The binder covers a mostly helical patch on an acyl carrier protein from the Terrabacteria group. Nonpolar side chains share this surface with charged and small polar residues, and short stretches of loop complete it.

Target sequence: MTPDNAPQTSCMDEARRLLAAAMDAPDLAWQIDETKDFLDAGVNSGEIIRLLFECEKHLGVEIDDAEMSSITSLKELAALLHRYKTGSGHVV

Starting design, a 67-residue minibinder: SNEQMVKIFERIINLMYKKYPNPELKELIEEKLKEVEEEAKKGSPKELKKAIDKALDEIMEFIKQNQ

This is the structural model for those sequences.
């Protein structure tokens, strides 16, 4: 049913770029396992705040409370980016 | 911008308060918000990031010790 190379690949790179923009050590954003909780992976709370800022700036909207709670890993961030791309945009 | 960072910080600490509604936490949050807002007026994004990180760590530590 779901294609294994759907928008997840593009949104994952986008997620890692946003995380890299938020971190003092940007290289770590490219090394973190996509399913690892950010705090467990060594991303501190200030970097997570900065990540939320970069996400809202990138998307052009405020992320609501439920979606903010879901941004705990790169996988969840990529899923959020995918939802905003498919829900608010049109790909022609 | 520093103002957008402060607004995001405020949203996050308000979410923390909704989860842990404690009058002493409310007082701590208000104190930290003032400190972060003052730092934002100084204009250094790096120093603001550090101030936010420190404030969140202190708030999270308070919550841990009061559970």
């Amino acid at each position: 049913m779901t294609p294994d190379n759907a928008p997840q690949t593009s949104c994952m790179d986008e997620a890692r770029r946003l995380l890299a923009a938020a971190m003092d050590a940007p290289d770590l954003a490219w090394q973190i396992d996509e399913t690892k909780d950010f705090l467990d992976a060594g991303v501190n709370s200030g970097e997570i705040i900065r990540l939320l800022f970069e996400c809202e700036k990138h998307l052009g909207v405020e992320i609501d409370d439920a979606e903010m709670s879901s941004i705990t890993s790169l996988k969840e961030l990529a899923a959020l980016l995918h939802r905003y791309k498919t829900g608010s945009g049109h790909v022609v | 911008s520093n103002e957008q960072m402060v607004k995001i910080f405020e949203r996050i600490i308000n979410l923390m308060y909704k989860k842990y509604p404690n009058p002493e936490l409310k007082e701590l949050i208000e104190e930290k918000l003032k400190e972060v807002e003052e730092e934002a007026k100084k204009g250094s994004p790096k120093e603001l990031k550090k101030a936010i990180d420190k404030a969140l760590d202190e708030i999270m530590e308070f919550i841990k010790q009061n559970q």

Every verdict on binding here, like every structure, is computed rather than measured. Edits are always to the binder, and each mutant is compared with its parent, the best design so far.

The starting design has no reliable placement on the target, so its residues have no known contacts. What follows from M5Q and L15I, both in helix 1?

Prediction: By the model, the mutant is about as likely to bind as the parent, which stays. It still has no settled position.

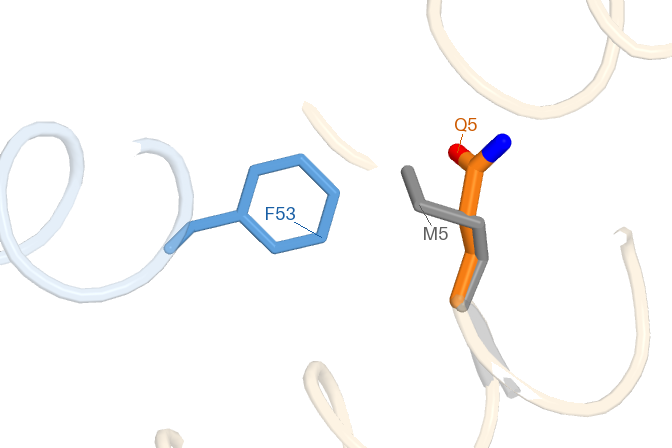
M5Q near target F53, with the parent laid onto the mutant's pose, the old side chain gray, the new one orange and the target's residues blue. Each close-up shows one of several predicted models, with close polar atoms joined by dashes; a bond that most other predictions lack is treated as absent in the text.

Q4 and I12 in helix 1 also lack defined partners. How do Q4V and I12S fare?

Prediction: The modelled chance of binding hardly moves, and the parent remains. Adding one nonpolar side chain while removing another leaves the placement uncertain.

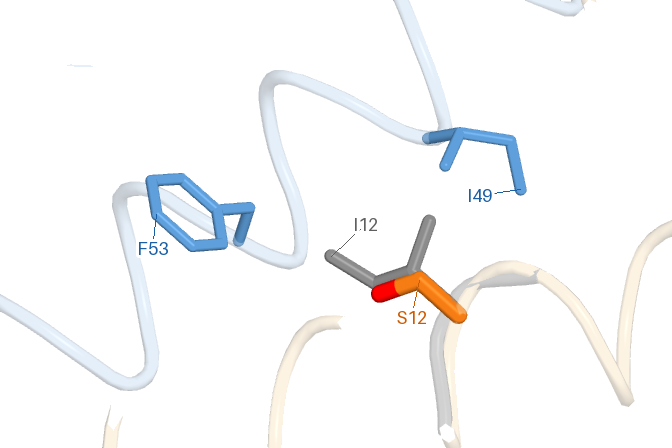
I12S near target I49 and F53, with the parent laid onto the mutant's pose.

What if Q4M in helix 1 accompanies I52W in helix 3, again at sites without established contacts?

Prediction: The model finds this mutant less likely to bind, and it is dropped. Neither design docks reliably, so contacts cannot explain the loss.

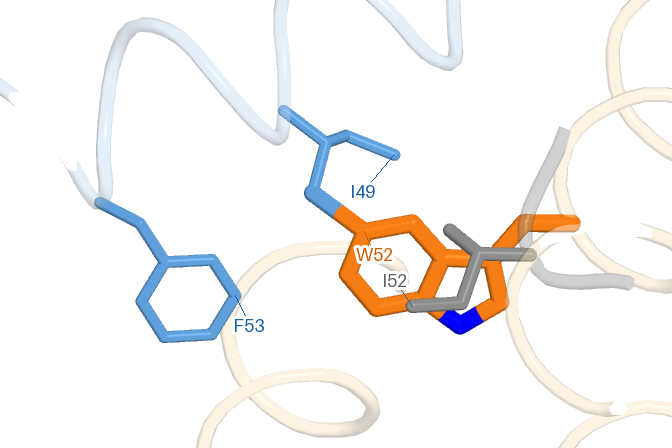
I52W with target I49 and F53.

Neither I8 in helix 1 nor M60 in helix 3 has an assignable partner. What do I8M and M60H do?

Prediction: Binding is about as likely as before, by the model. No dependable arrangement emerges, and the starting design remains the parent.

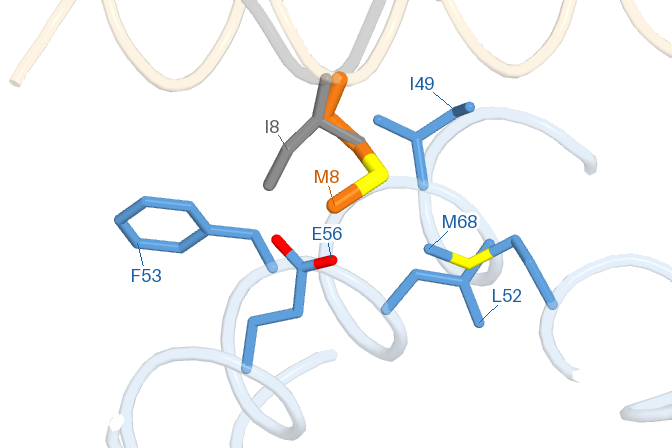
I8M with target I49, L52, F53, E56 and M68.

I12V in helix 1 and K49T in helix 3 shorten two side chains whose contacts are undefined. What results?

Prediction: The mutant is far more likely to bind, by the model, and becomes the parent. It now has a definite position: V12 rests against target I49 and M68, while T49 lies against target G46 and E47 and hydrogen-bonds to target R50. Threonine may fit close to the glycine while avoiding lysine's repulsion from the arginine, although the two edits share the credit.

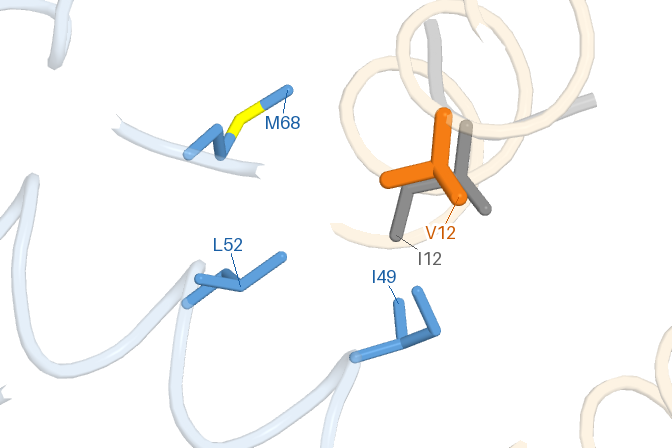
I12V with target I49, L52 and M68.

In helix 3, T49 bonds to target R50, while D53 touches target N44 and hydrogen-bonds to the backbone of target S45 and G46. What comes of T49W with D53T?

Prediction: Binding becomes far less likely in the model, so both edits are discarded. W49 leans on target I49, R50 and F53, and T53 on target G46, without the old hydrogen bonds. Binder M60 gains target S45, but binder M5 and I8 lose target I49. The lost bonds and added bulk probably unsettle both helices.

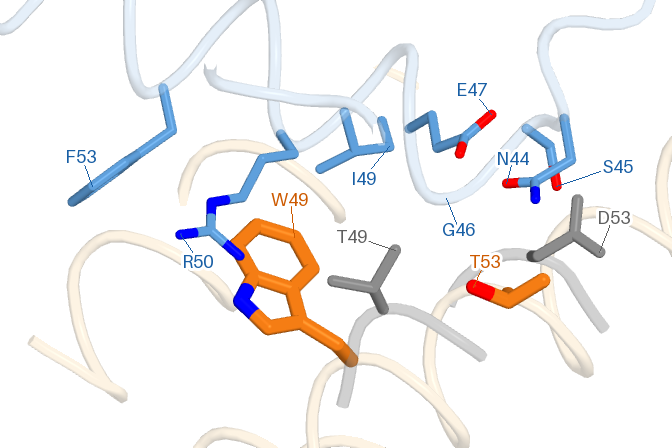
T49W and D53T with target N44 to E47, I49, R50 and F53.

V12 touches target I49 and M68, and T49 touches target G46, E47 and R50. How does V12I with T49Q compare?

Prediction: The model makes this mutant much less likely to bind, and the parent stands. I12 only grazes target I49 and F53, and Q49 bonds to target K57 instead. Binder P45 and I52 also lose contacts, suggesting that helix 3 shifts, perhaps because glutamine is too long for threonine's place.

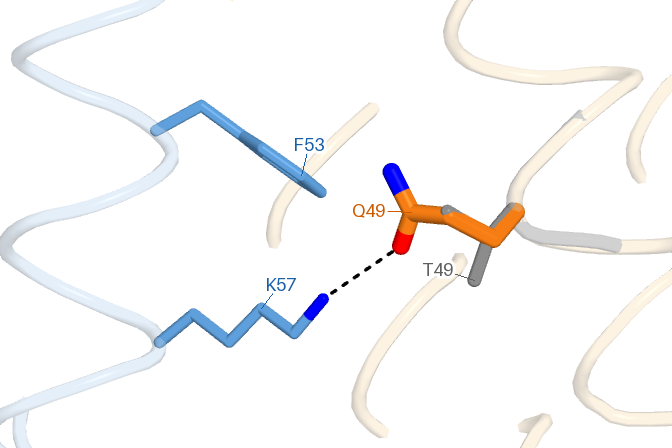
T49Q near target F53 and K57, with the parent laid onto the mutant's pose.

L15 lies against target D65, and the backbone of P45, in helix 3, hydrogen-bonds to target R50. What happens with L15Y and P45Q?

Prediction: Far less likely to bind by the model, this mutant is set aside. It loses any reliable placement. Tyrosine may be too bulky, or proline's rigidity may help shape the helix, but no contacts remain to settle the matter.

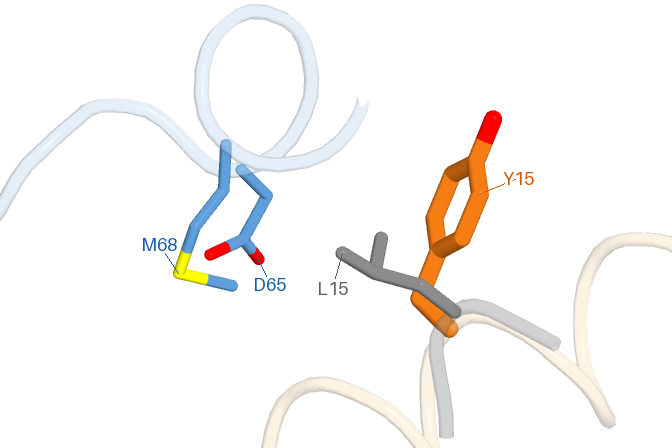
L15Y near target D65 and M68, with the mutant laid onto the parent's pose.

I8 nestles among target I49, L52 and F53, while T49 bonds to target R50. What do I8L and T49N bring?

Prediction: The computed likelihood of binding falls sharply, and the parent is kept. The mutant has no settled position. Both edits roughly preserve polarity, so the loss of branching next to the backbone may matter at either site.

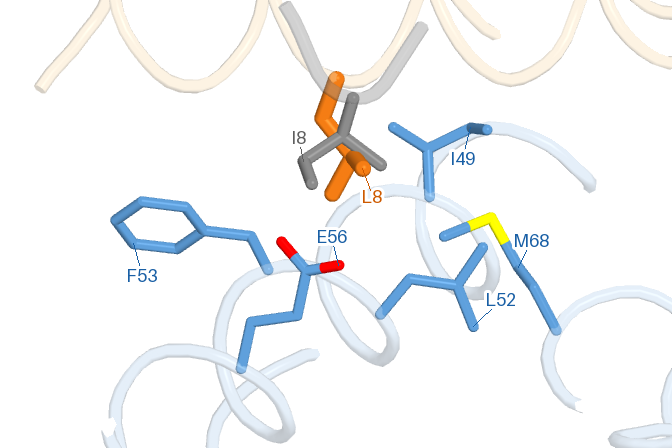
I8L with target I49, L52, F53, E56 and M68.

T49 meets target G46, E47 and R50, whereas E61, further along helix 3, has no consistent partner. What about T49A with E61D?

Prediction: This pair leaves the design far less likely to bind, by the model, and is rejected. The binder no longer docks reliably. Alanine's lack of a hydroxyl for target R50 is a plausible cause, though aspartate could also weaken the helix.

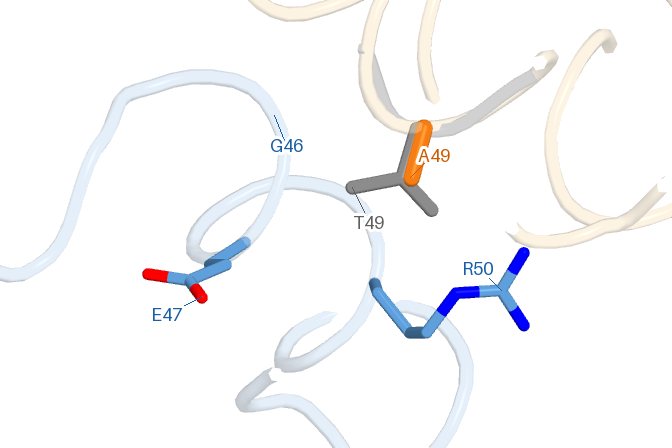
T49A near target G46, E47 and R50, with the mutant laid onto the parent's pose.

I8 contacts target I49, L52 and F53, and L15 contacts target D65. Where do I8V and L15D lead?

Prediction: The model sees little difference in the chance of binding, and the parent stays. V8, branched like isoleucine, keeps the same partners. D15 brings a negative charge close to that of target D65 with no evident net cost, perhaps because water screens them.

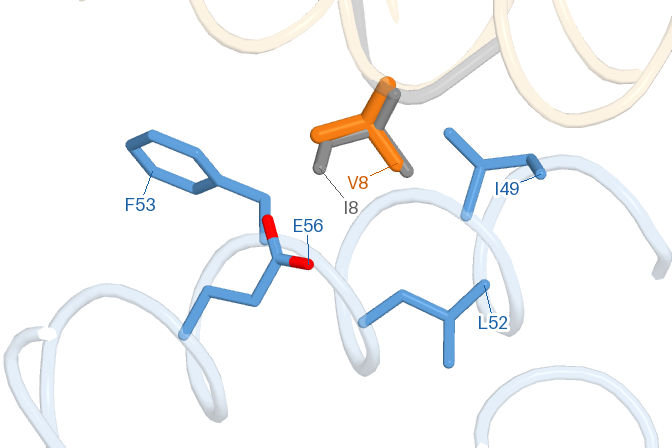
I8V with target I49, L52, F53 and E56.

I8 sits on target I49, L52 and F53, and K46 in helix 3 forms a salt bridge with target D24. How do I8L and K46H fare?

Prediction: By the model, binding is less likely, so neither edit is kept. L8 retains the same neighbours, while H46 only brushes target D24. Leucine's different shape may fit less well, but its effect cannot be separated from the lost salt bridge.

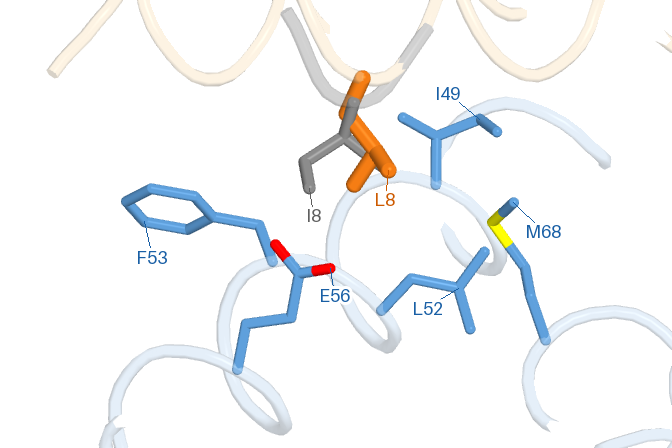
I8L among target I49, L52, F53, E56 and M68.

M5 spans target I49, R50 and F53, L15 touches target D65, and D53 bonds to the target backbone at S45 and G46. What follows from M5Q, L15I and D53S?

Prediction: The mutant is less likely to bind in the model, and the parent holds. Q5 keeps only target F53, I15 still meets target D65, and S53 merely rests on target S45. Binder P45 and T49 lose their bonds to target R50. Thinner packing and lost hydrogen bonds probably both contribute.

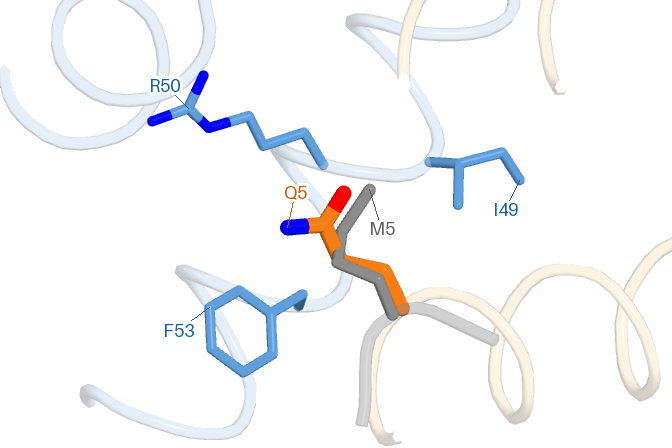
M5Q with target I49, R50 and F53.

Q4 lies on target F53, L15 lies on target D65, and M60 skims target S45. What do Q4K, L15I and M60R do?

Prediction: The model rates the mutant more likely to bind, and all three edits pass into the new parent. K4 and I15 keep the old partners, while R60 hydrogen-bonds to target S45. That bond is a plausible source of the gain, although M60R is not tested alone.

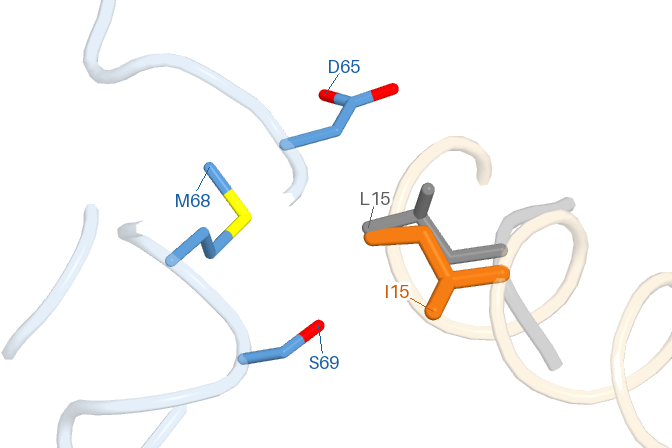
L15I with target D65, M68 and S69.

M5 covers target I49, R50 and F53, and I52 presses on target G46 and I49. How does M5Q with I52A turn out?

Prediction: Binding is much less likely, by the model, and the parent is retained. Q5 reaches only target F53, A52 scarcely meets target G46, and binder T49 gains target E47 but loses its bond to target R50. Withdrawing nonpolar cover from target I49 probably explains much of the loss.

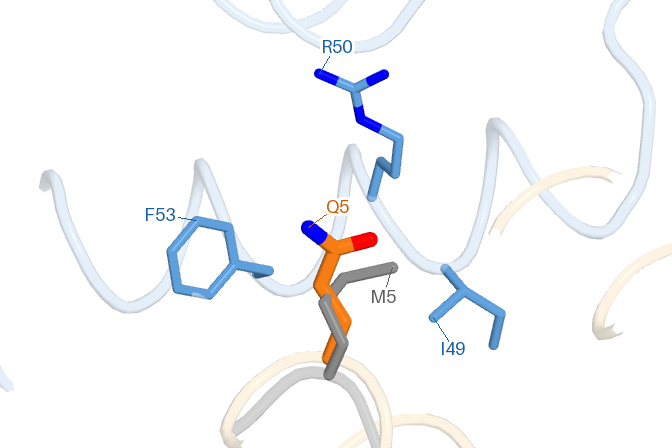
M5Q beside target I49, R50 and F53.

In helix 1, F9 grazes target I49 and V12 rests on it, while in helix 3, K46 pairs with target D24. What comes of F9M, V12I and K46A?

Prediction: The modelled likelihood of binding is essentially unchanged, so the parent stays. M9 remains marginal, I12 reaches target I49, L52 and M68, and A46 has no steady partner. Binder D57 gains a hydrogen bond to target S45 as binder D53 loses one to target G46. Either the salt bridge matters little or the new contacts offset its loss.

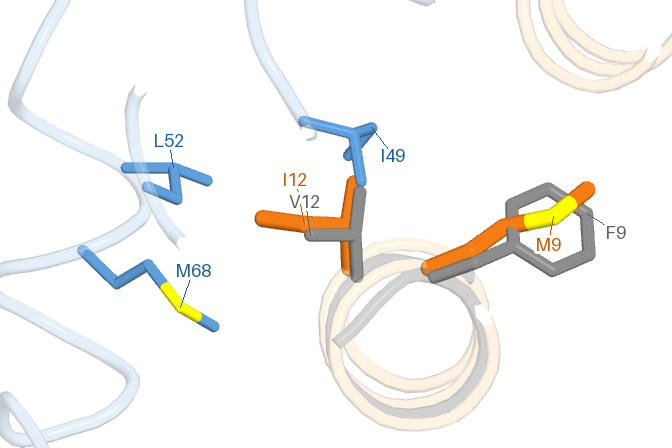
V12I and F9M with target I49, L52 and M68.

The best design overall carries Q4K, I12V, L15I, K49T and M60R. By the model, it docks with confidence and is far more likely to bind than the start.

Final sequence: SNEKMVKIFERVINIMYKKYPNPELKELIEEKLKEVEEEAKKGSPKELTKAIDKALDEIREFIKQNQ

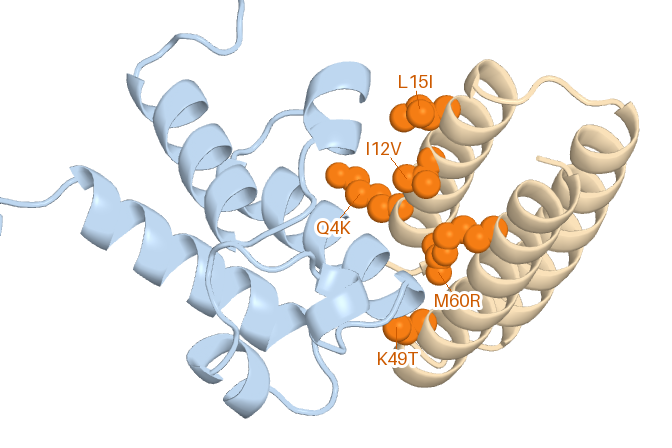
The final complex, with the target pale blue, the binder pale orange and the side chains that differ from the start as orange spheres.

The predictions favor a binder that covers target I49, L52 and F53 with nonpolar side chains from two helices. Helix 1 supplies methionine at 5 and isoleucine or valine at 8 and 12, and helix 3 supplies I52 and L56. Alongside, binder K4 rests on target F53 and binder I15 on target D65.

Polar contacts surround this core. Threonine is favored at binder position 49, where it joins the backbone of binder P45 in bonding to target R50. Every mutant that replaces it fares far worse, though each has a second edit. Binder D53 bonds to the target backbone at S45 and G46, and binder R60 to target S45. Binder R11, never edited, forms salt bridges with target E56 and D65, while the bridge from binder K46 to target D24 appears replaceable.

The predictions argue against enlarging or trimming binder T49, replacing binder D53, making position 5 polar or shrinking position 52. Leucine at 8 and the pairing of L15Y with P45Q are also disfavored. All these cautions come from combined edits, so the cost of each alone remains an inference.